Mutating a minibinder against a Ligilactobacillus salivarius metallophosphoesterase

The target was a metallophosphoesterase family protein from Ligilactobacillus salivarius, possibly a single domain of it. Its binding site comprised a largely hydrophobic helix face and neighbouring loops, bordered by polar and charged residues.

Target sequence: MGERIAVFSDVHGNTTALEAVYQDSIKQKVDKYWFLGDLFSPGPGAQDLWDLFKQIKPEICIRGNWDNLFLNALRGVVDTDRTSLVYISKLAQTLSKRLDANEVTSTIKKWPIREETRVRDIRGRIDTQFT

Starting binder, a helical protein of 76 residues: PYLEEQLARFMTQVLSNPRSLSPEERERLDRFSERARDLAERVDRLAREGKTNSQEFNDLIDEFIETMLEIRDRFQ

Backbone model:
């Protein structure tokens, strides 16, 4: 009888979806959590999302491309003609006033770059995604 | 239609959390969501017109973000 591991990623600022995933994982008696990246943006989750993420306390955290975009945007400059990048940059700067940006930045910077992790679970699943 | 898509995803989230709203609260939510939609449509239109370096484009995105956060703060 092995451990149950919930694998999740692609939260993209959707705190409500993550809360639903977390409550379901409790009902499924999940033992551990692995996070495969993309926590903030383009949704508006801020300290609420960060607090929930810390409550879940994933054992493995991987930094995705959107996490890098978020970190770069917190440093303050996007000069581009792409609406998505302008929006993400402005959102990150606004969210930095609504969350513990130093803690978030220092934590996410320590996450290893995305690596393929073989997931062995009952139903835990790399394919838990927020859409 | 990037911002229109982000608004649609966000409003689905807001509406999936059914709490009782007073008529005044529902009217306020309607006004905020209508404003956010107008802002998103205008931003996406300016992008199609190639005006992404304009002050108007940037101001509209800032207003859209502020409006979306107001919805979040009041209704989630």
């Amino acid at each position: 009888m092995g451990e149950r591991i919930a694998v999740f990623s692609d939260v993209h600022g959707n705190t409500t979806a993550l809360e639903a995933v977390y409550q379901d994982s409790i009902k499924q008696k999940v033992d551990k959590y692995w996070f495969l990246g993309d926590l903030f943006s383009p949704g508006p989750g801020a300290q609420d999302l960060w607090d929930l993420f810390k409550q879940i306390k994933p054992e493995i955290c991987i930094r995705g491309n959107w996490d890098n975009l978020f970190l770069n945007a917190l440093r303050g400059v996007v000069d581009t003609d792409r609406t998505s990048l302008v929006y993400i940059s402005k959102l990150a700067q606004t969210l930095s006033k609504r969350l513990d940006a130093n803690e978030v930045t220092s934590t996410i910077k320590k996450w290893p770059i995305r690596e393929e992790t073989r997931v062995r679970d009952i139903r835990g699943r790399i394919d838990t995604q927020f859409t | 239609p990037y911002l229109e898509e982000q608004l649609a995803r966000f409003m689905t989230q807001v509406l999936s959390n059914p709490r009782s709203l007073s008529p005044e609260e529902r009217e306020r939510l309607d006004r905020f969501s209508e404003r956010a939609r107008d802002l998103a449509e205008r931003v996406d239109r300016l992008a199609r017109e190639g005006k992404t370096n304009s002050q108007e484009f940037n101001d509209l995105i800032d207003e859209f973000i502020e409006t979306m956060l107001e919805i979040r703060d009041r209704f989630q």

All structures and effects on binding were computed from a model of the interface, not measured.

At the start, the binder's third helix lay along target Val86, Tyr87, Lys90 and Leu91 and formed salt bridges with target Asp48, Lys90 and Arg98. Its first helix also met Tyr87 and reached target Pro42, Pro44 and Thr16. Each trial mutated the working design, meaning the best sequence so far, and was compared with it.

Trial 1. Thr52→Ile left the ranking about the same. In this binder loop, threonine had rested against target Asp81, and the larger isoleucine reached Arg82 as well. The extra contact at the edge of the site apparently added little, and the starting sequence was retained.

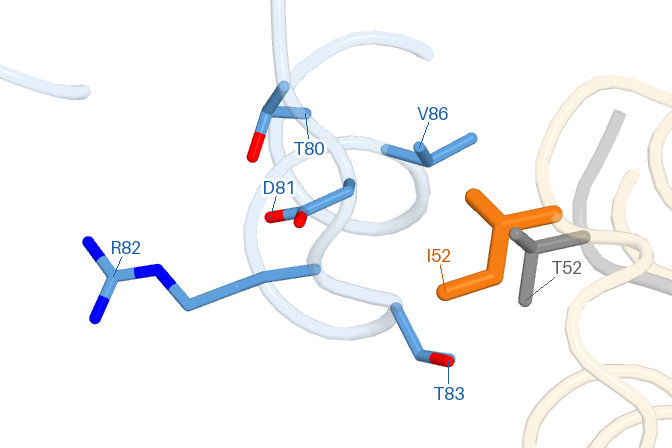
Thr52→Ile, with the old side chain in gray, the new one in orange, and target Thr80, Asp81, Arg82, Thr83 and Val86 in blue. In every panel, a dashed line is a polar contact in that particular model; the text counts only contacts that most of the models share.

Trial 2. Thr52→Ile, Asn53→Asp and Arg72→Tyr together increased predicted affinity. On the third helix, Arg72 had formed a salt bridge with target Asp48 and a hydrogen bond to the Pro44 backbone, but lay near the like charge of target Arg98. Neutral tyrosine stayed against Pro44 and hydrogen-bonded to target Thr15 and Asp48. In the binder loop, Ile52 met target Arg82, while residue 53 still only grazed Thr80. Keeping polar contacts while relieving repulsion was a plausible source of the gain, although the tyrosine was not tested alone. All three mutations entered the working design.

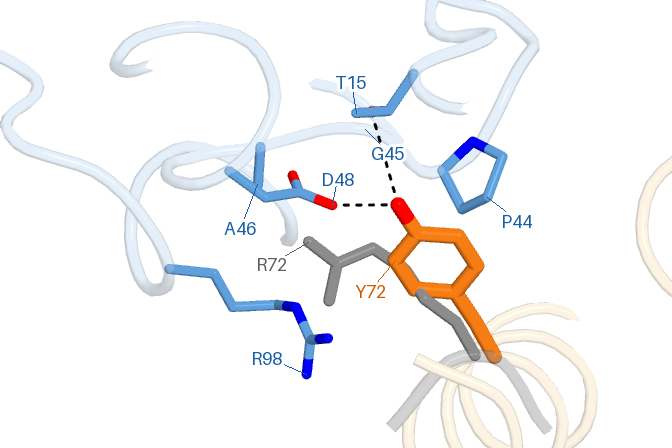
Arg72→Tyr among target Thr15, Pro44, Asp48 and Arg98.

Trial 3. Asn17→Gly made no appreciable difference to the modelled interaction. The asparagine, in a binder loop, had no persistent partner on the target, and glycine merely brushed target Thr16. The mutation was not kept.

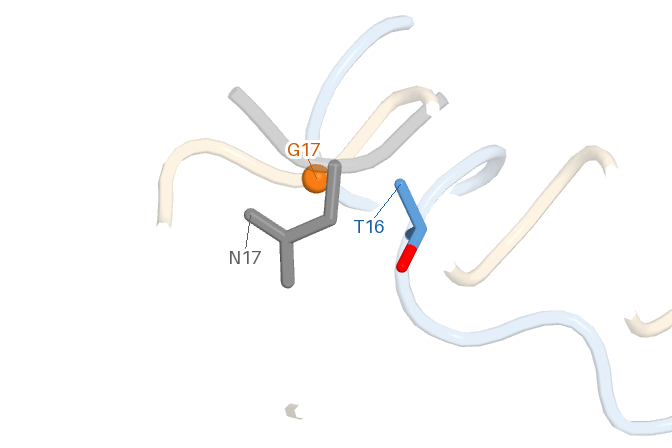
Asn17→Gly near target Thr16.

Trial 4. With Phe64→Lys, the design ranked lower. Both side chains reached from the third helix to target Tyr87, but a flexible, charged lysine was probably a poorer neighbour for that ring than phenylalanine. Binder Tyr2 also moved off target Thr83, Ser84 and Tyr87 and onto His12 and Trp66, suggesting a wider disturbance. Phe64 stayed.

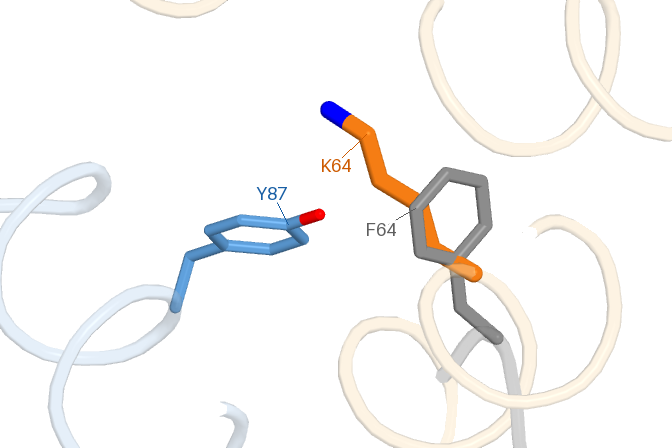
Phe64→Lys beside target Tyr87.

Trial 5. Phe57→Leu left predicted affinity essentially unchanged. The phenylalanine, on the third helix, had covered target Thr83 and Val86, whereas leucine made no lasting contact. That packing therefore seemed to contribute little, a reminder that a visible contact need not be an important one. The working design kept Phe57.

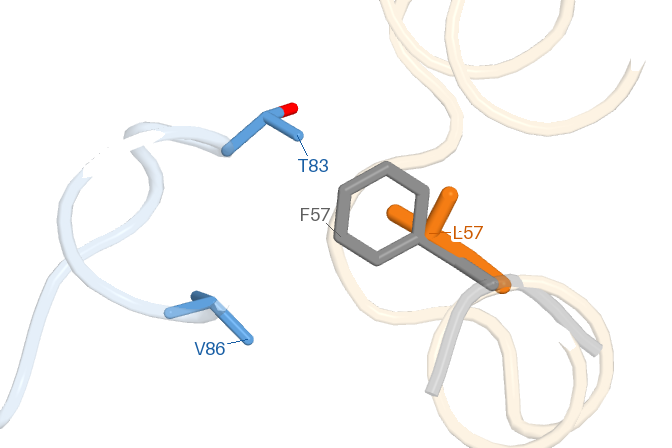
Phe57→Leu with target Thr83 and Val86.

Trial 6. Pairing Asp53→Glu with Ile65→Leu weakened the modelled interaction. Loop residue 53 remained at the fringe of target Thr80. On the third helix, Ile65 had fitted among target Tyr87, Lys90, Leu91 and Thr94; leucine lost Thr94, and binder Leu69 drew away from target Pro44. Leucine matches isoleucine in size but branches farther from the backbone, so shape may have mattered, though the glutamate could not be excluded. Neither mutation was adopted.

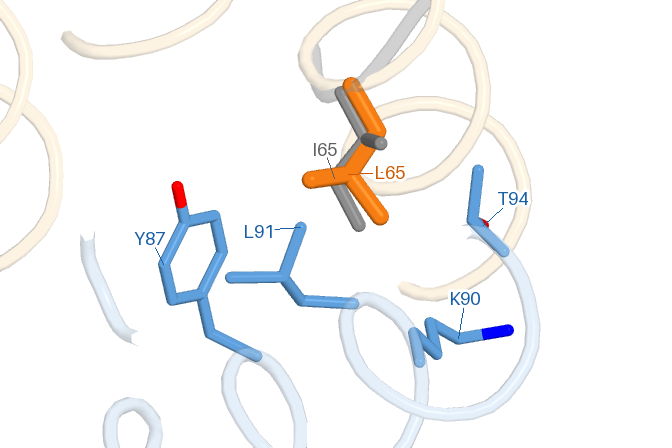
Ile65→Leu among target Tyr87, Lys90, Leu91 and Thr94.

Trial 7. Phe57→Arg, Asp62→Lys and Ile65→Val, all on the third helix, decreased predicted affinity sharply. Asp62 had formed a salt bridge with target Lys90, and lysine replaced that attraction with a positive charge beside another. Arg57 exchanged packing on target Thr83 and Val86 for a hydrogen bond to the Thr80 backbone, while Val65 kept the partners of isoleucine. Binder Asn58 also lost touch with Lys90. The charge reversal was the likeliest cause, but it was not isolated. The set was discarded.

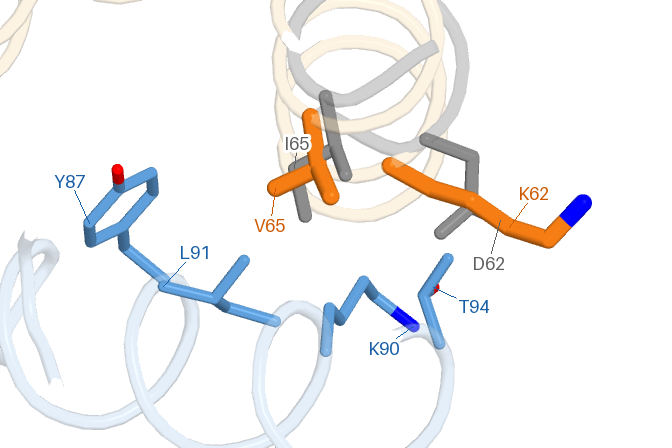
Ile65→Val and Asp62→Lys with target Tyr87, Lys90, Leu91 and Thr94.

Trial 8. The Ile61→Val variant ranked higher. Isoleucine at this third-helix position had touched target Val86, Tyr87 and Lys90; valine, one carbon smaller, kept Val86 and Lys90. No new contact explained the gain, although the shorter side chain may have eased crowding between the helices. Val61 was carried forward.

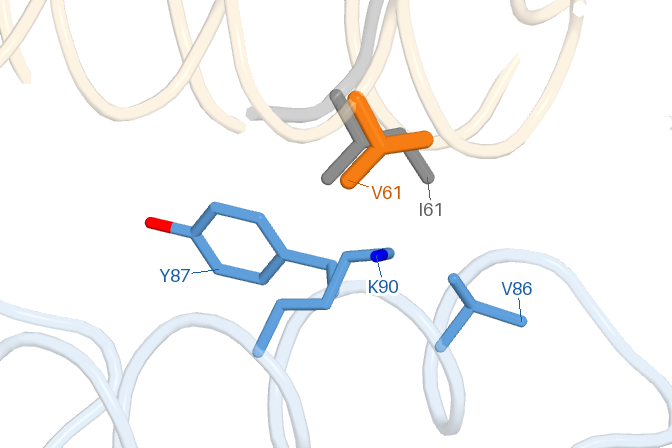
Ile61→Val opposite target Val86, Tyr87 and Lys90.

Trial 9. After Ile52→Leu and Tyr72→Phe, the modelled interaction became weaker. Leucine preserved the binder loop's contact with target Arg82. Phenylalanine still lay on target Pro44 but, lacking a hydroxyl, could not hydrogen-bond to Asp48. That loss offered the simplest explanation, though both mutations could have contributed. Ile52 and Tyr72 remained.

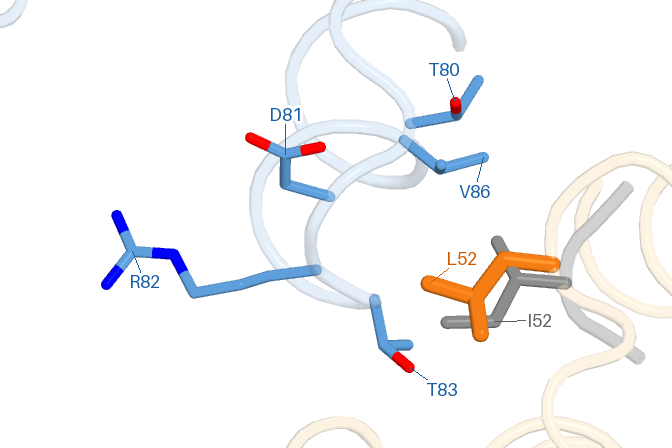
Ile52→Leu near target Thr80, Asp81, Arg82, Thr83 and Val86.

Trial 10. The combination of Arg9→Asp, Asn17→Gly and Asp44→Ala ranked lower. Binder positions 9, on the first helix, and 17, in the following loop, had no stable target contact before or after. On the second helix, Ala44 lost a glancing contact with target Thr83, which binder Tyr2 also left. These small changes did not explain the result, and the mutations were dropped.

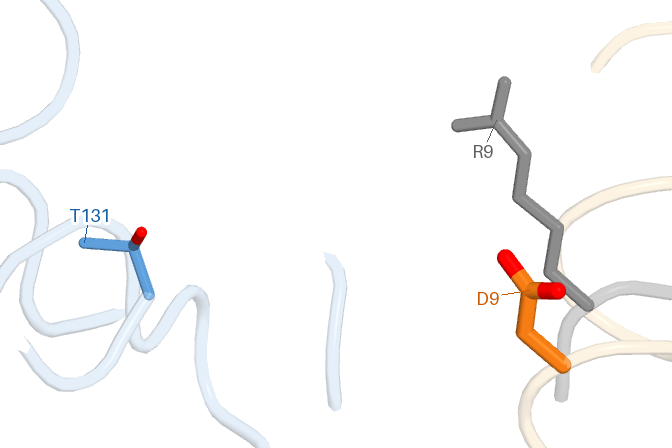
Arg9→Asp with target Thr131.

Trial 11. Asn58→Arg with Phe64→Ile reduced predicted affinity. Both positions lay on the third helix. Neutral Asn58 had leaned on target Lys90, and arginine brought a like charge to the same spot. Isoleucine scarcely reached target Tyr87, where phenylalanine had packed. Repulsion, lost aromatic packing or both could have been responsible, and neither mutation was retained.

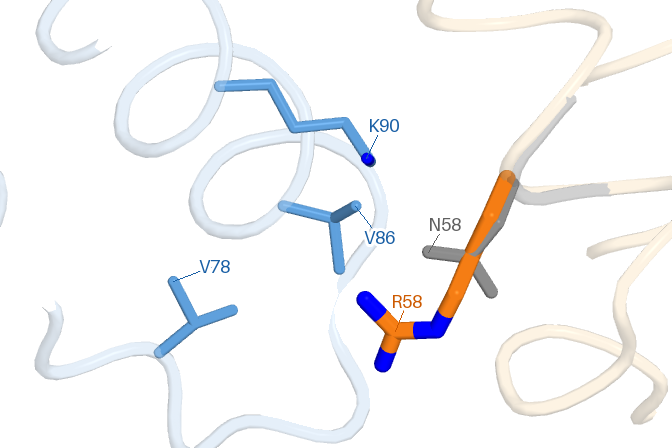
Asn58→Arg near target Val78, Val86 and Lys90.

Trial 12. Arg9→Lys and Phe10→Tyr, neighbours on the first helix, gave a weaker modelled interaction. Residue 9 still had no regular partner, and tyrosine sat against target Pro44 as phenylalanine had. The contacts offered no clear reason for the decline. The working design was unchanged.

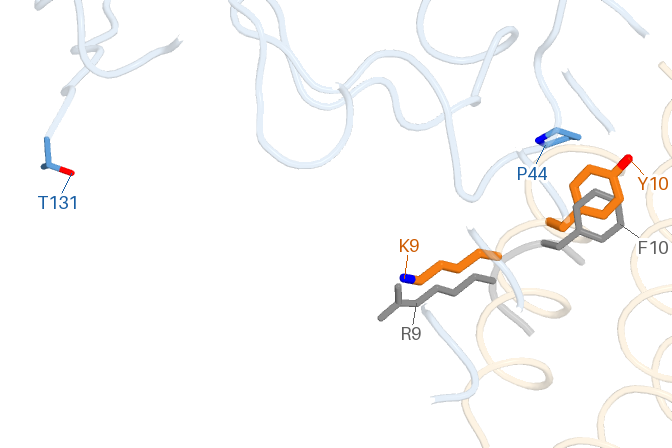
Phe10→Tyr and Arg9→Lys with target Pro44 and Thr131.

Trial 13. A design carrying Ala47→Met and Asp62→Glu ranked lower. Methionine extended from the second helix onto target Thr83, which alanine had hardly reached, while binder Tyr2 lost Thr83 and Ile52 lost target Arg82. Glutamate preserved the salt bridge to target Lys90 but no longer packed against it. The methionine may have displaced its neighbours, or the longer acid may have fitted less closely. Both were set aside.

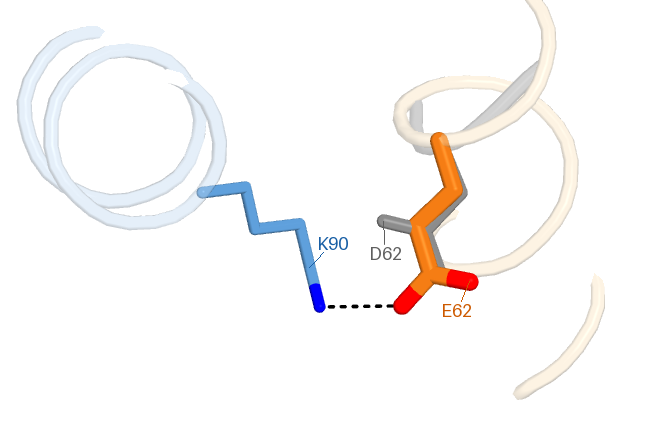
Asp62→Glu beside target Lys90.

Trial 14. When Phe10→Tyr and Tyr72→Phe were combined, predicted affinity decreased. This time Tyr10 hydrogen-bonded to target Tyr87 and the Pro42 backbone and touched Gly43 as well as Pro44, while Phe72 again lacked the bond to target Asp48. A hydroxyl must shed water to enter an interface, so its new bonds may have brought little net benefit. Each mutation had now accompanied a decline twice, though never alone, and neither was kept.

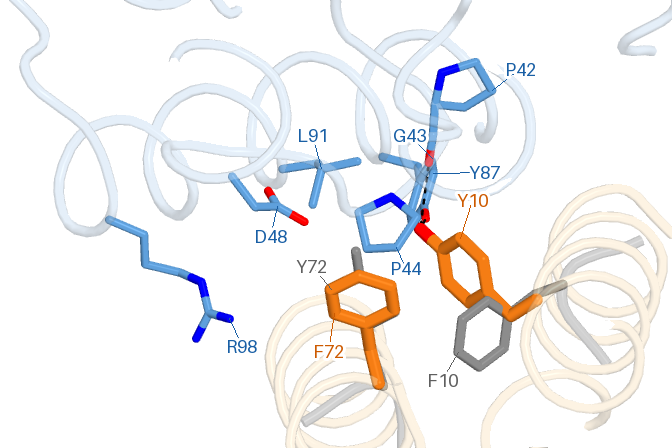
Phe10→Tyr and Tyr72→Phe with target residues including Pro42, Gly43, Pro44, Asp48 and Tyr87.

Trial 15. Leu69→Gln made the modelled interaction far weaker. From the third helix, leucine had packed against target Pro44 and Arg98. Glutamine hydrogen-bonded to Arg98 but left Pro44, and new contacts elsewhere, including binder Val14 on that proline, did not compensate. This single mutation suggested that nonpolar packing here was worth much more than an added hydrogen bond. Leu69 was retained.

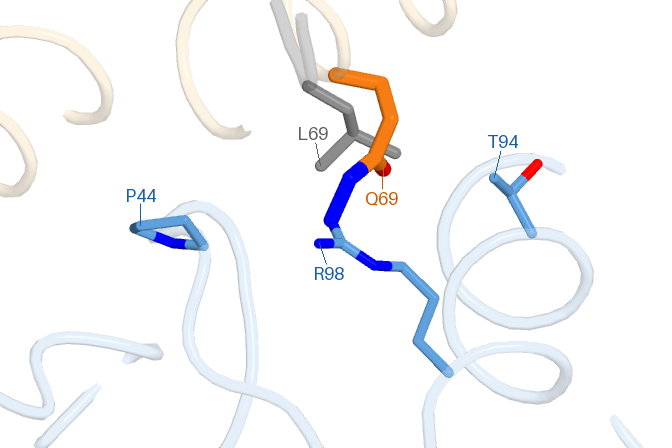
Leu69→Gln among target Pro44, Thr94 and Arg98.

Trial 16. With Asp62→Tyr, the design ranked far lower. Tyrosine still lay against target Lys90 and added a hydrogen bond to Gln93, but the salt bridge was gone. The result pointed to a need for negative charge, and the earlier lysine and glutamate variants were consistent with a preference for a short acid. Asp62 stayed in place.

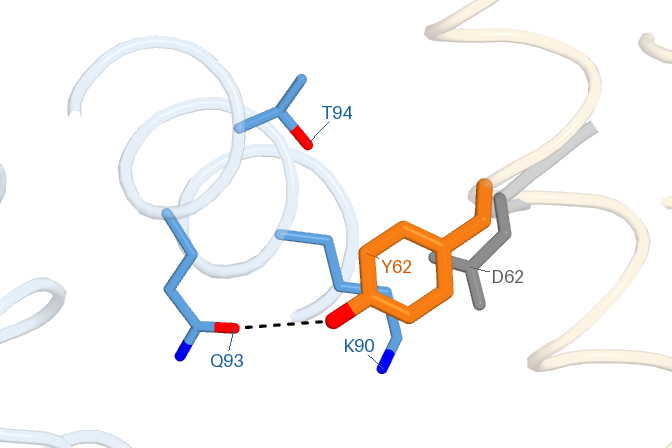
Asp62→Tyr with target Lys90, Gln93 and Thr94.

Trial 17. Phe10→Leu and Met68→Ala together strengthened the modelled interaction. Leu10 only skimmed target Pro44, and Ala68, on the third helix, gave up methionine's contact with target Tyr87. Along the binder's first helix, however, Gln6 gained Tyr87 and Gln13 regained packing and a hydrogen bond with target Thr16, while Tyr2 left Thr83. The smaller side chains may have let that helix settle more favorably, although their separate effects were unknown. Both mutations were kept.

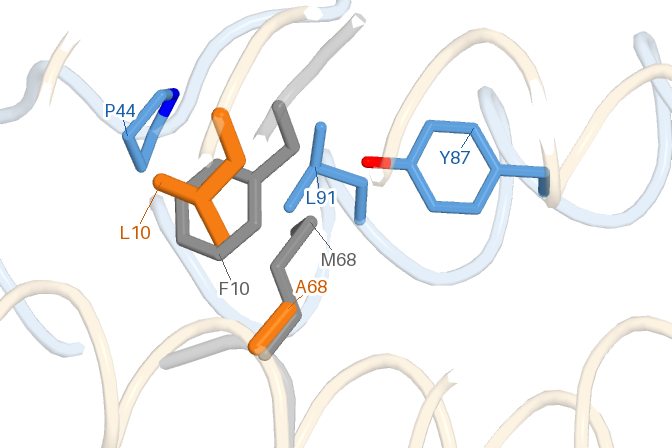
Phe10→Leu and Met68→Ala with target Pro44, Tyr87 and Leu91.

This working design was the best overall. It carried Phe10→Leu, Thr52→Ile, Asn53→Asp, Ile61→Val, Met68→Ala and Arg72→Tyr, and ranked far higher than the start. Its interface was predicted with confidence, and position 61 again touched target Tyr87.

Final sequence: PYLEEQLARLMTQVLSNPRSLSPEERERLDRFSERARDLAERVDRLAREGKIDSQEFNDLVDEFIETALEIYDRFQ

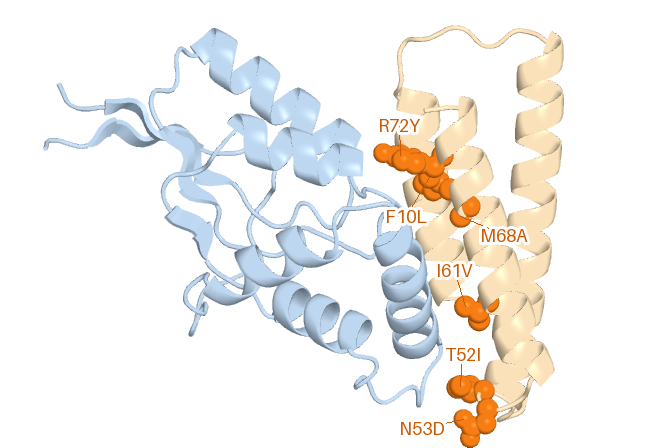
The final complex, with the target in pale blue, the binder in pale orange and the side chains that differ from the start as orange spheres.

The predictions favored an interface carried by the binder's third helix. The clearest preferences, supported by single mutations, were aspartate at 62 to pair with target Lys90, nonpolar leucine at 69 against target Pro44 and Arg98, phenylalanine at 64 on target Tyr87, and compact valine at 61. Combined mutations suggested isoleucine at 65, tyrosine at 72 with its hydroxyl toward target Asp48, and smaller side chains at 10 and 68, with first-helix Gln6 and Gln13 reaching target Tyr87 and Thr16, respectively. The single changes at binder positions 17, 52 and 57 mattered little.

The predictions most strongly disfavored losing the acid at 62 or placing polar glutamine at 69, even in exchange for a hydrogen bond. They also argued against lysine at 64 and, less certainly, against arginine at 58 beside target Lys90, tyrosine at 10 and phenylalanine at 72.